Q: The target is flagellar assembly factor FliW 1 from Wolinella succinogenes.

Target sequence: MVYELKSPLLGFEEIKEFDLVEVDEMFAKIKAINNPSIEITLANPYALREYSFDIPAYIQALLDINAQSKVRVFCTVVIQNPIDESRVNFLAPLIFNDDNQTAAQIALSIKDYPDFSVADKIKNYVKE

Starting nanobody, numbered sequentially: DVQLQESGGGLVQAGGSLRLSCAASGSLLDMLILGWWRQAPGKEREFVARILLVTFIKLADSVKGRFTISIDSAENTLALQMNRLKPEDTAVYYCFAFSTSEYWGQGTQVTVSS

The predicted pose of the binder on its target:
Amino acid sequence: MVYELKSPLLGFEEIKEFDLVEVDEMFAKIKAINNPSIEITLANPYALREYSFDIPAYIQALLDINAQSKVRVFCTVVIQNPIDESRVNFLAPLIFNDDNQTAAQIALSIKDYPDFSVADKIKNYVKE
Amino acid sequence: DVQLQESGGGLVQAGGSLRLSCAASGSLLDMLILGWWRQAPGKEREFVARILLVTFIKLADSVKGRFTISIDSAENTLALQMNRLKPEDTAVYYCFAFSTSEYWGQGTQVTVSS
Repeated sequence: MVYELKSPLLGFEEIKEFDLVEVDEMFAKIKAINNPSIEITLANPYALREYSFDIPAYIQALLDINAQSKVRVFCTVVIQNPIDESRVNFLAPLIFNDDNQTAAQIALSIKDYPDFSVADKIKNYVKE
Repeated sequence: DVQLQESGGGLVQAGGSLRLSCAASGSLLDMLILGWWRQAPGKEREFVARILLVTFIKLADSVKGRFTISIDSAENTLALQMNRLKPEDTAVYYCFAFSTSEYWGQGTQVTVSS
């Protein structure tokens, strides 16, 4: 499903639209519409850890979010070599509003969320 | 770009065993997910087994205790050992790999007769 970005994605500020595809319960991907060579791996933070945050009012306004909105949350993954050193950014979640196909990235303050990290190893959260 | 090719499928009697193999043109150790899905006629493709980050194994409830998934890093192959096969295991089995892109094999038929 294609989403319109209403705020810049860190490192990819020229990209305005992405196709979001869920892979399994833990991973998803986005592919830039105007540059299909750009693919970004996402992780479902709720599958990895306890994870919650307040959506800022300006993001709620940008995405037209209300109490009935169908919202999905993913965090960007940095793939590493070896693969088990791959990391996730819990301080910069992407919010997807499925009611109107809009999305935005939020920059969370470590001051407000001291247990979150920009580069946390995925393997630290895999159960089993 | 990674190409996946399954082998080892065939016809087997209930209670028998098969070992599926999946050869890859790129390193399987670079994948976030490696796994097997299957599709029976008239059904949706369903999860069978996967390895996450090369080490963390998950199996579907229906195959736990009967199936084993493994990587042979020297041969760069993903394997599925299927024991105590049942007629409901009859399906086309697909090898799957994911990092930034999804890669699927062409599938190999497994038929379990009673």

Nothing here is measured: all structures and effects on binding are model predictions.

The first design makes I33V in the binder's CDR1. What happens?

A: Ile33 packs against the target's Phe27. With the change, predicted affinity decreases. Valine still reaches Phe27, but a salt bridge from binder Glu102 to target Lys29 disappears, so the shorter side chain may subtly shift the fit.

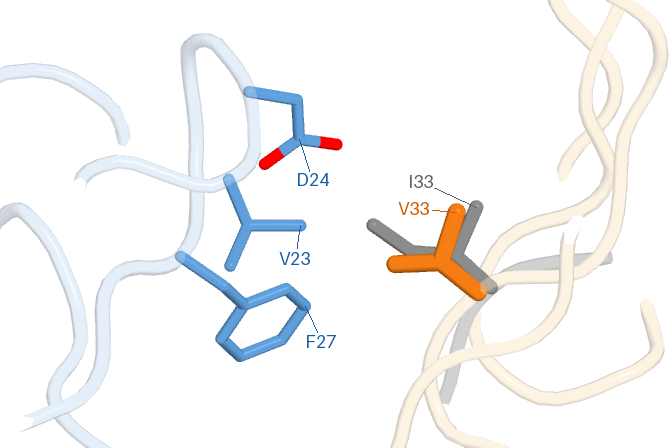
I33V near target Val23, Asp24 and Phe27, with the old side chain gray, the new one orange and target residues blue. Only one of the repeated predictions is pictured each time, with dashes for its possible hydrogen bonds; the text follows the consensus of the predictions, so the two can differ.

Q: What about F56L with S101H?

A: Phe56, in CDR2, lies against target Lys123, Val126 and Glu128, while Ser101, in CDR3, hydrogen-bonds to target Glu39. The pair is computed to be strongly unfavorable. No reliable binding pose emerges, and either change could be responsible.

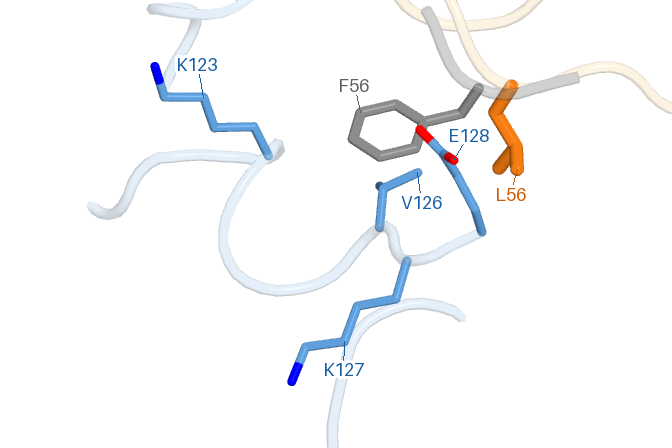
F56L near target Lys123, Val126 and Glu128.

Q: And D30A with I33G?

A: In CDR1, Asp30 only grazes target Ile83, and Ile33 meets target Phe27. This design is far inferior by the score. The model cannot place it confidently. Glycine removes a hydrophobic side chain and loosens the backbone, a plausible but unisolated cause.

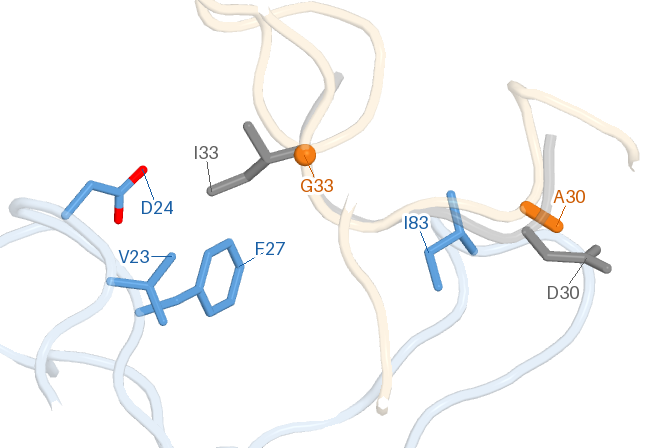
I33G and D30A with target Val23, Asp24, Phe27 and Ile83.

Q: How do I57R and F98N fare?

A: Ile57, in CDR2, brushes target Glu128, whereas Phe98, in CDR3, nestles among target Val23, Phe27, Lys29 and Thr41. Predicted affinity decreases sharply. The pose becomes uncertain, perhaps because small, polar asparagine cannot replace the ring, though the arginine may contribute.

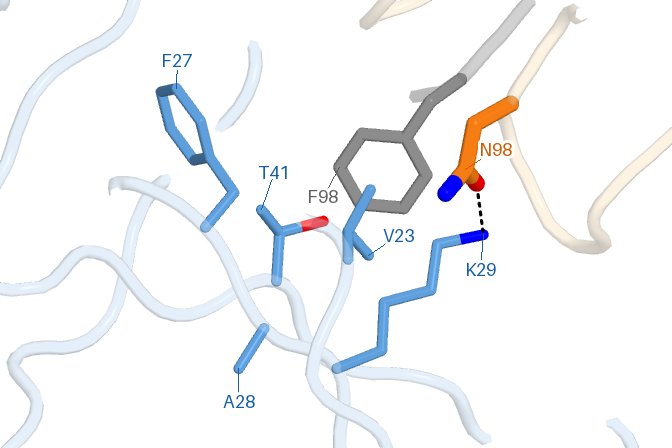
F98N amid target Val23, Phe27, Lys29 and Thr41.

Q: Suppose the changes are F56Q and S101R?

A: These again replace the ring beside target Lys123, Val126 and Glu128 and the hydroxyl bonded to target Glu39. They are expected to reduce affinity greatly. No dependable pose results. Lost ring packing or crowding at position 101 could explain both designs that alter this pair.

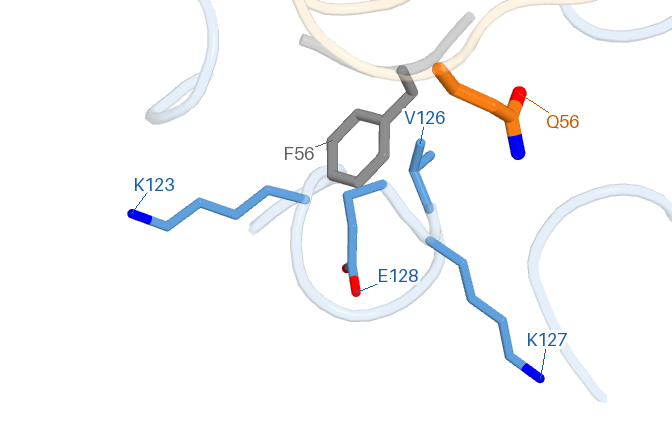
F56Q beside target Lys123, Val126 and Glu128.

Q: What does D30A do alongside L52Y?

A: Asp30 lies at the fringe by target Ile83, and Leu52, in CDR2, packs against target Met26, Phe27 and Val126. Predicted affinity increases greatly, making this the reference. Tyr52 keeps those contacts and also packs against and hydrogen-bonds to target Asp24, which gains a salt bridge from binder Arg50. Ala30 remains peripheral. Tyrosine's ring and hydroxyl seem suited to a hydrophobic patch with an acidic edge, although the two changes are not separated.

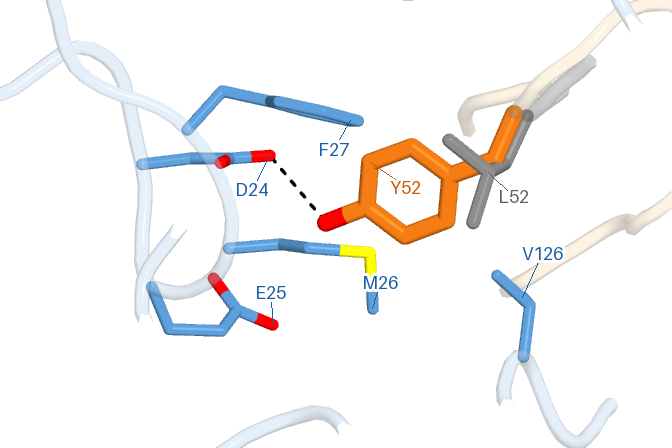
L52Y with target Asp24, Glu25, Met26, Phe27 and Val126.

Q: From there, what about L34A and I57V?

A: Leu34, in CDR1, has no stable target contact, and Ile57 just reaches target Glu128. The design is superior by the score and becomes the reference. Neither new residue adds a contact, but binder Arg50 now packs against target Asp24, while binder Val54 loses its packing on target Ile83. The benefit may be indirect, through loop positioning.

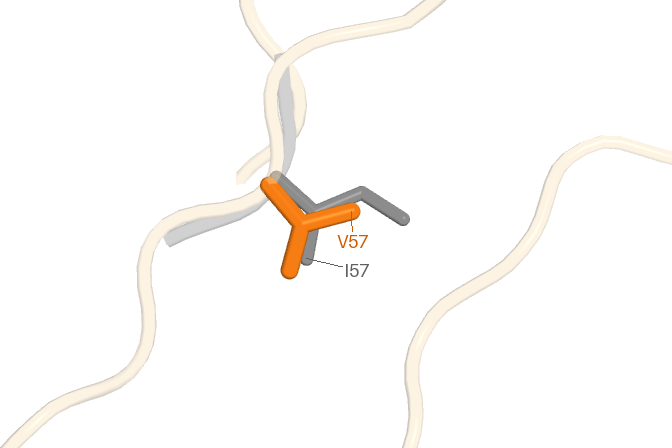
I57V, with no target residue close enough to draw.

Q: How does CDR3 take F96L with S99D?

A: Phe96 rests on target Val23, and Ser99 makes a backbone hydrogen bond to target Thr41. These changes are computed to be highly unfavorable. Asp99 keeps that bond, but Leu96 scarcely reaches Val23. Binder Arg50 stops packing on target Asp24, and binder Glu102 loses its bridge to target Lys29. Reduced bulk or added charge may unsettle the loop.

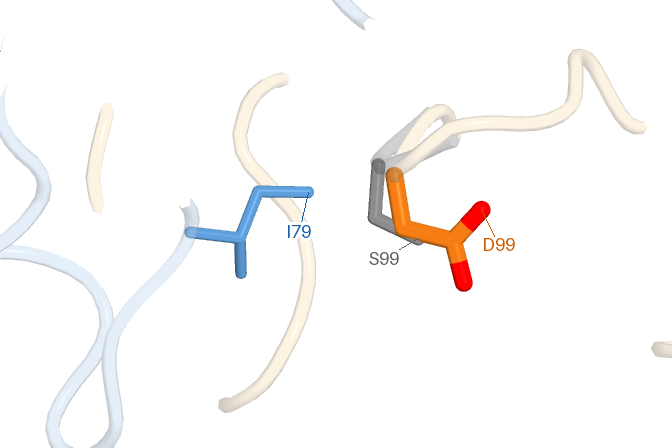
S99D near target Ile79.

Q: And A30G alone?

A: Ala30 makes only glancing contact with target Ile83. Predicted affinity is essentially unchanged, so the reference keeps alanine. Glycine is just as marginal, suggesting the methyl group contributes little.

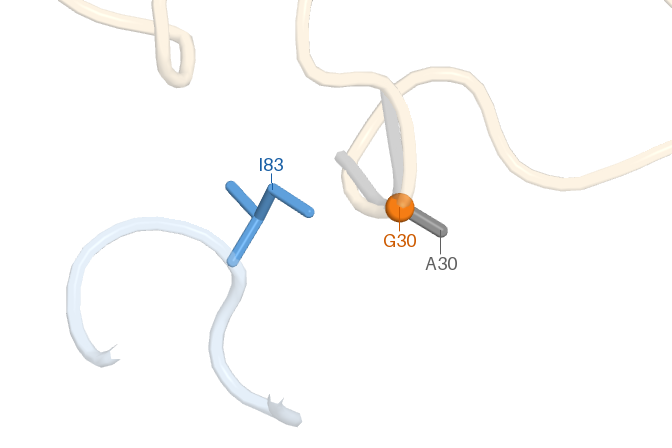
A30G beside target Ile83.

Q: What comes of R50K?

A: Arg50, in CDR2, forms salt bridges with target Asp24 and Glu25 and packs against Asp24. The change is expected to enhance affinity and joins the reference. Lysine gives up the packing but keeps both bridges, and binder Tyr52 gains a hydrogen bond to Glu25. A slimmer cation may leave the tyrosine room to settle.

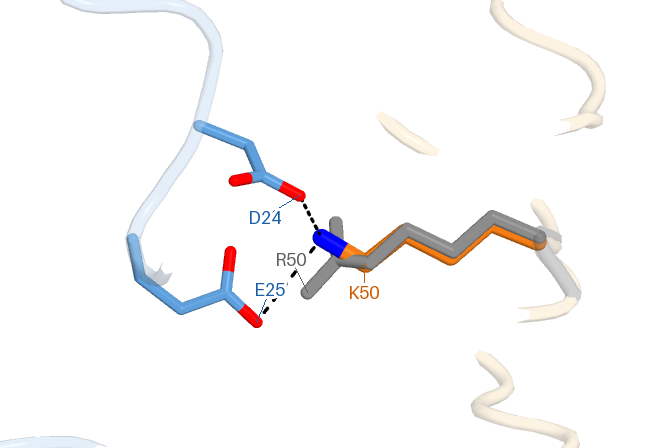
R50K facing target Asp24 and Glu25.

Q: What about L29I with K50H?

A: Leu29, in CDR1, skims target Ile83, and Lys50 bridges target Asp24 and Glu25. The design is much inferior by the score. Ile29 stays marginal. His50 packs against and hydrogen-bonds to Asp24 but forms neither bridge, while binder Tyr52 loses its Glu25 bond and its packing on target Val126. Short, mostly neutral histidine probably serves this acidic pair poorly.

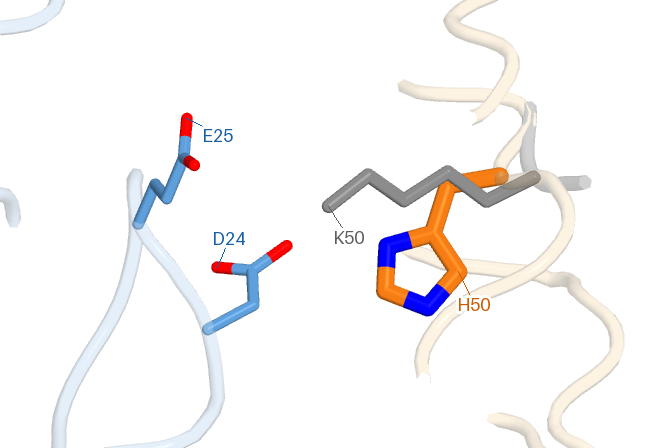
K50H facing target Asp24 and Glu25.

Q: Does the reversion V57I matter?

A: Val57 hardly contacts target Glu128. The change is computed to be about neutral, and valine stays. Isoleucine is equally peripheral, hinting that L34A supplied the earlier gain, although position 50 differed then.

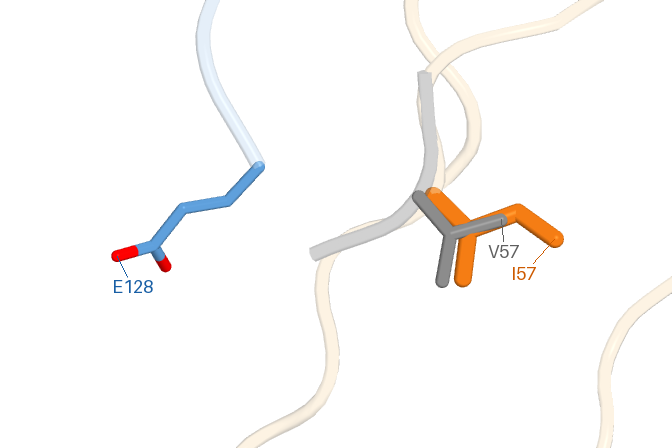
V57I near target Glu128.

Q: How do Y52K and S99G compare with the reference?

A: Tyr52 hydrogen-bonds to target Asp24 and Glu25 and packs against Asp24, Met26, Phe27 and Val126. Ser99's backbone binds target Thr41. Predicted affinity decreases steeply. Lys52 has only a salt bridge to Glu25, and Gly99 loses the backbone bond, merely brushing Thr41 and target Ile79. Binder Ile33 picks up Asp24, but the new contacts apparently cannot offset the losses.

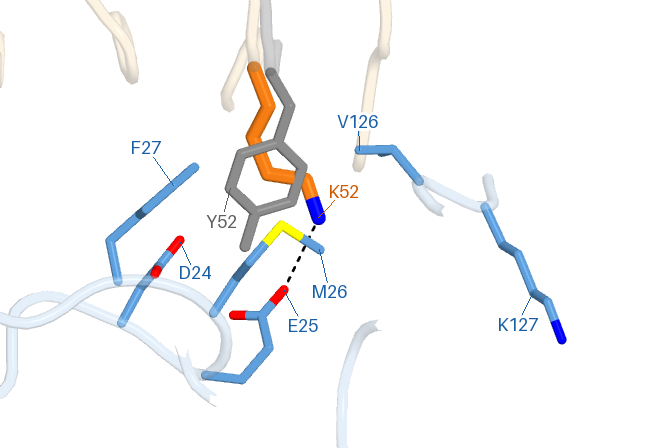
Y52K among target Asp24, Glu25, Met26, Phe27 and Val126.

Q: And Y52R with L53V?

A: Tyr52 spans the target's acidic pair and hydrophobic patch, while neighboring Leu53 fits against target Ile83, Asp84, Ile122 and Lys123. A large reduction in affinity is expected. Arg52 bridges Asp24 and Glu25 and retains Met26 and Phe27, but misses Val126. Val53 trades Ile122 and Lys123 for Val126. Binder Phe56 also loses Lys123, while binder Ile33 gains Asp24. Added salt bridges seem a poor exchange for this packing.

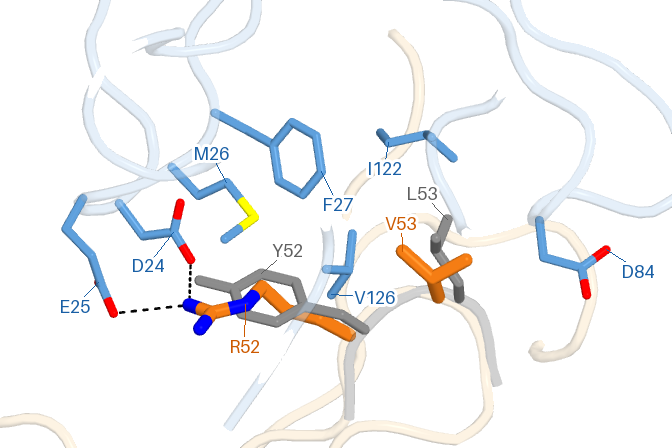
Y52R and L53V with target Asp24, Glu25, Phe27, Asp84, Ile122 and Val126.

Q: What if Y52H accompanies F56L?

A: Tyr52 bonds to both target acids and covers the adjoining patch, and Phe56 now lies on target Lys123 and Val126. By the score, the design is far inferior. His52 keeps only the Asp24 hydrogen bond and packing on Met26 and Phe27. Leu56 contacts Val126 and Glu128. Binder Leu53 swaps Lys123 for Val126, and binder Ile33 gains target Val23 and Asp24. The smaller side chains probably cover this surface less well.

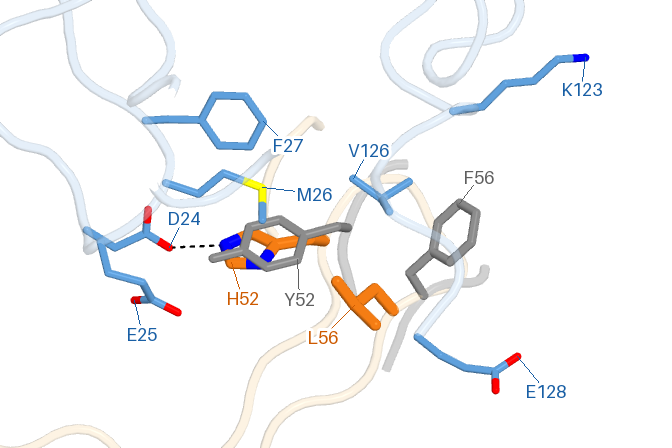
Y52H and F56L with target Asp24, Met26, Phe27, Lys123, Val126 and Glu128.

Q: How about Y52V with E102L?

A: Tyr52 provides both hydrogen bonds and packing. Glu102, in CDR3, lies against target Val23 and Lys29, forming a salt bridge with the lysine. The combination is computed to be very unfavorable. Val52 contacts only target Met26 and Val126, Leu102 just grazes Val23, and binder Phe96 loses Val23. Both sites give up polar interactions and packing, so both may contribute.

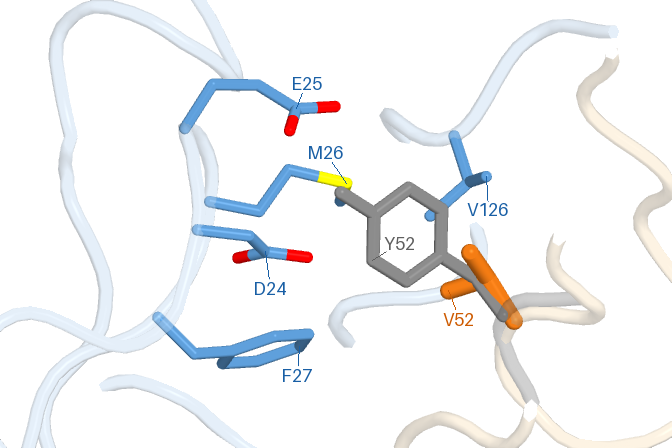
Y52V near target Asp24, Glu25, Met26, Phe27 and Val126.

Q: And Y52D by itself?

A: Tyr52 reaches target Asp24, Glu25, Met26, Phe27 and Val126. Without it, predicted affinity decreases drastically. Aspartate loses those interactions and puts negative charge beside both acids, which likely repel it. Binder Leu53 and Phe56 leave target Lys123, and binder Glu102 leaves target Val23, though binder Ile33 gains Val23.

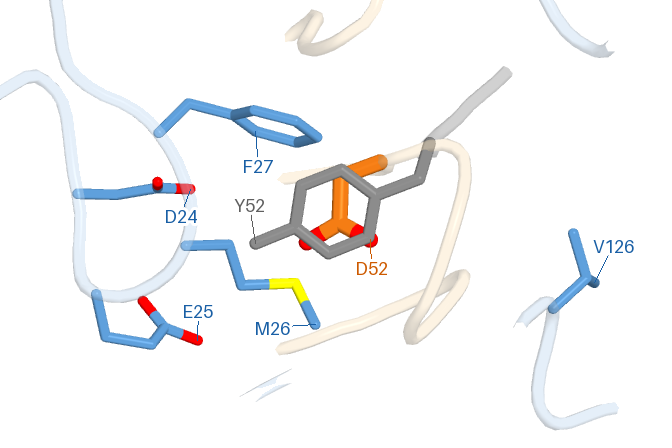
Y52D beside target Asp24, Glu25, Met26 and Phe27.

Q: What happens with V54E and S99F?

A: Val54, in CDR2, sits at the edge of target Ile83, and Ser99 has its backbone bond to target Thr41. The pair is expected to reduce affinity severely. Glu54 packs against Ile83 but approaches the like-charged target Asp84. Phe99 packs against target Ile79 and Ile83 but loses the Thr41 bond. Repulsion and the missing bond may outweigh the added packing.

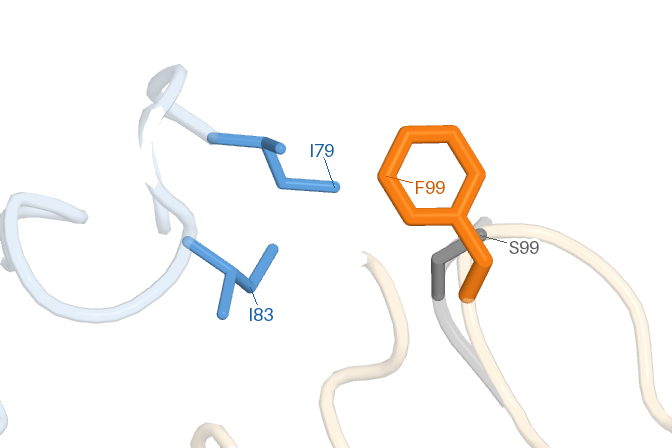
S99F against target Ile79 and Ile83.

Q: Which design is best overall?

A: The one carrying D30A, L34A, R50K, L52Y and I57V. It is far superior to the start by the score, with a confidently predicted interface.

Its sequence: DVQLQESGGGLVQAGGSLRLSCAASGSLLAMLIAGWWRQAPGKEREFVAKIYLVTFVKLADSVKGRFTISIDSAENTLALQMNRLKPEDTAVYYCFAFSTSEYWGQGTQVTVSS

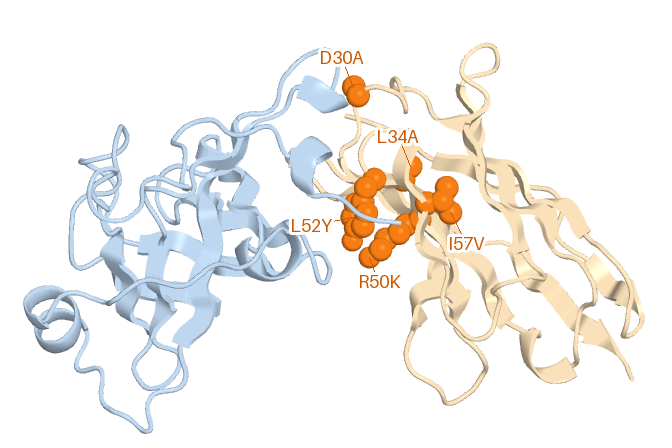
The final complex, with the target pale blue, the binder pale orange and side chains that differ from the start as orange spheres.

Q: What does this target want from a binder?

A: The predictions favor hydrophobic packing bordered by matched charges. In CDR2, they favor a cation at position 50, lysine over arginine, facing target Asp24 and Glu25. At 52 they favor tyrosine, which bonds to those acids while covering target Met26, Phe27 and Val126. Binder Leu53 and Phe56 extend the packing toward the target helix bearing Ile122 and Lys123.

In CDR1, Leu32 and Ile33 supply aliphatic contacts with target Phe27. In CDR3, Phe96 and Phe98 put rings on target Val23, Ser99's backbone bonds to target Thr41, Ser101 to target Glu39, and Glu102 pairs with target Lys29. Support for most of these comes from contacts and paired changes, so their individual weights are uncertain.

Binder positions 30 and 57 appear tolerant of conservative changes. The predictions argue against shrinking the hydrophobic contact residues, losing the positive charge at 50, or placing acids beside target Asp24, Glu25 or, less certainly, Asp84.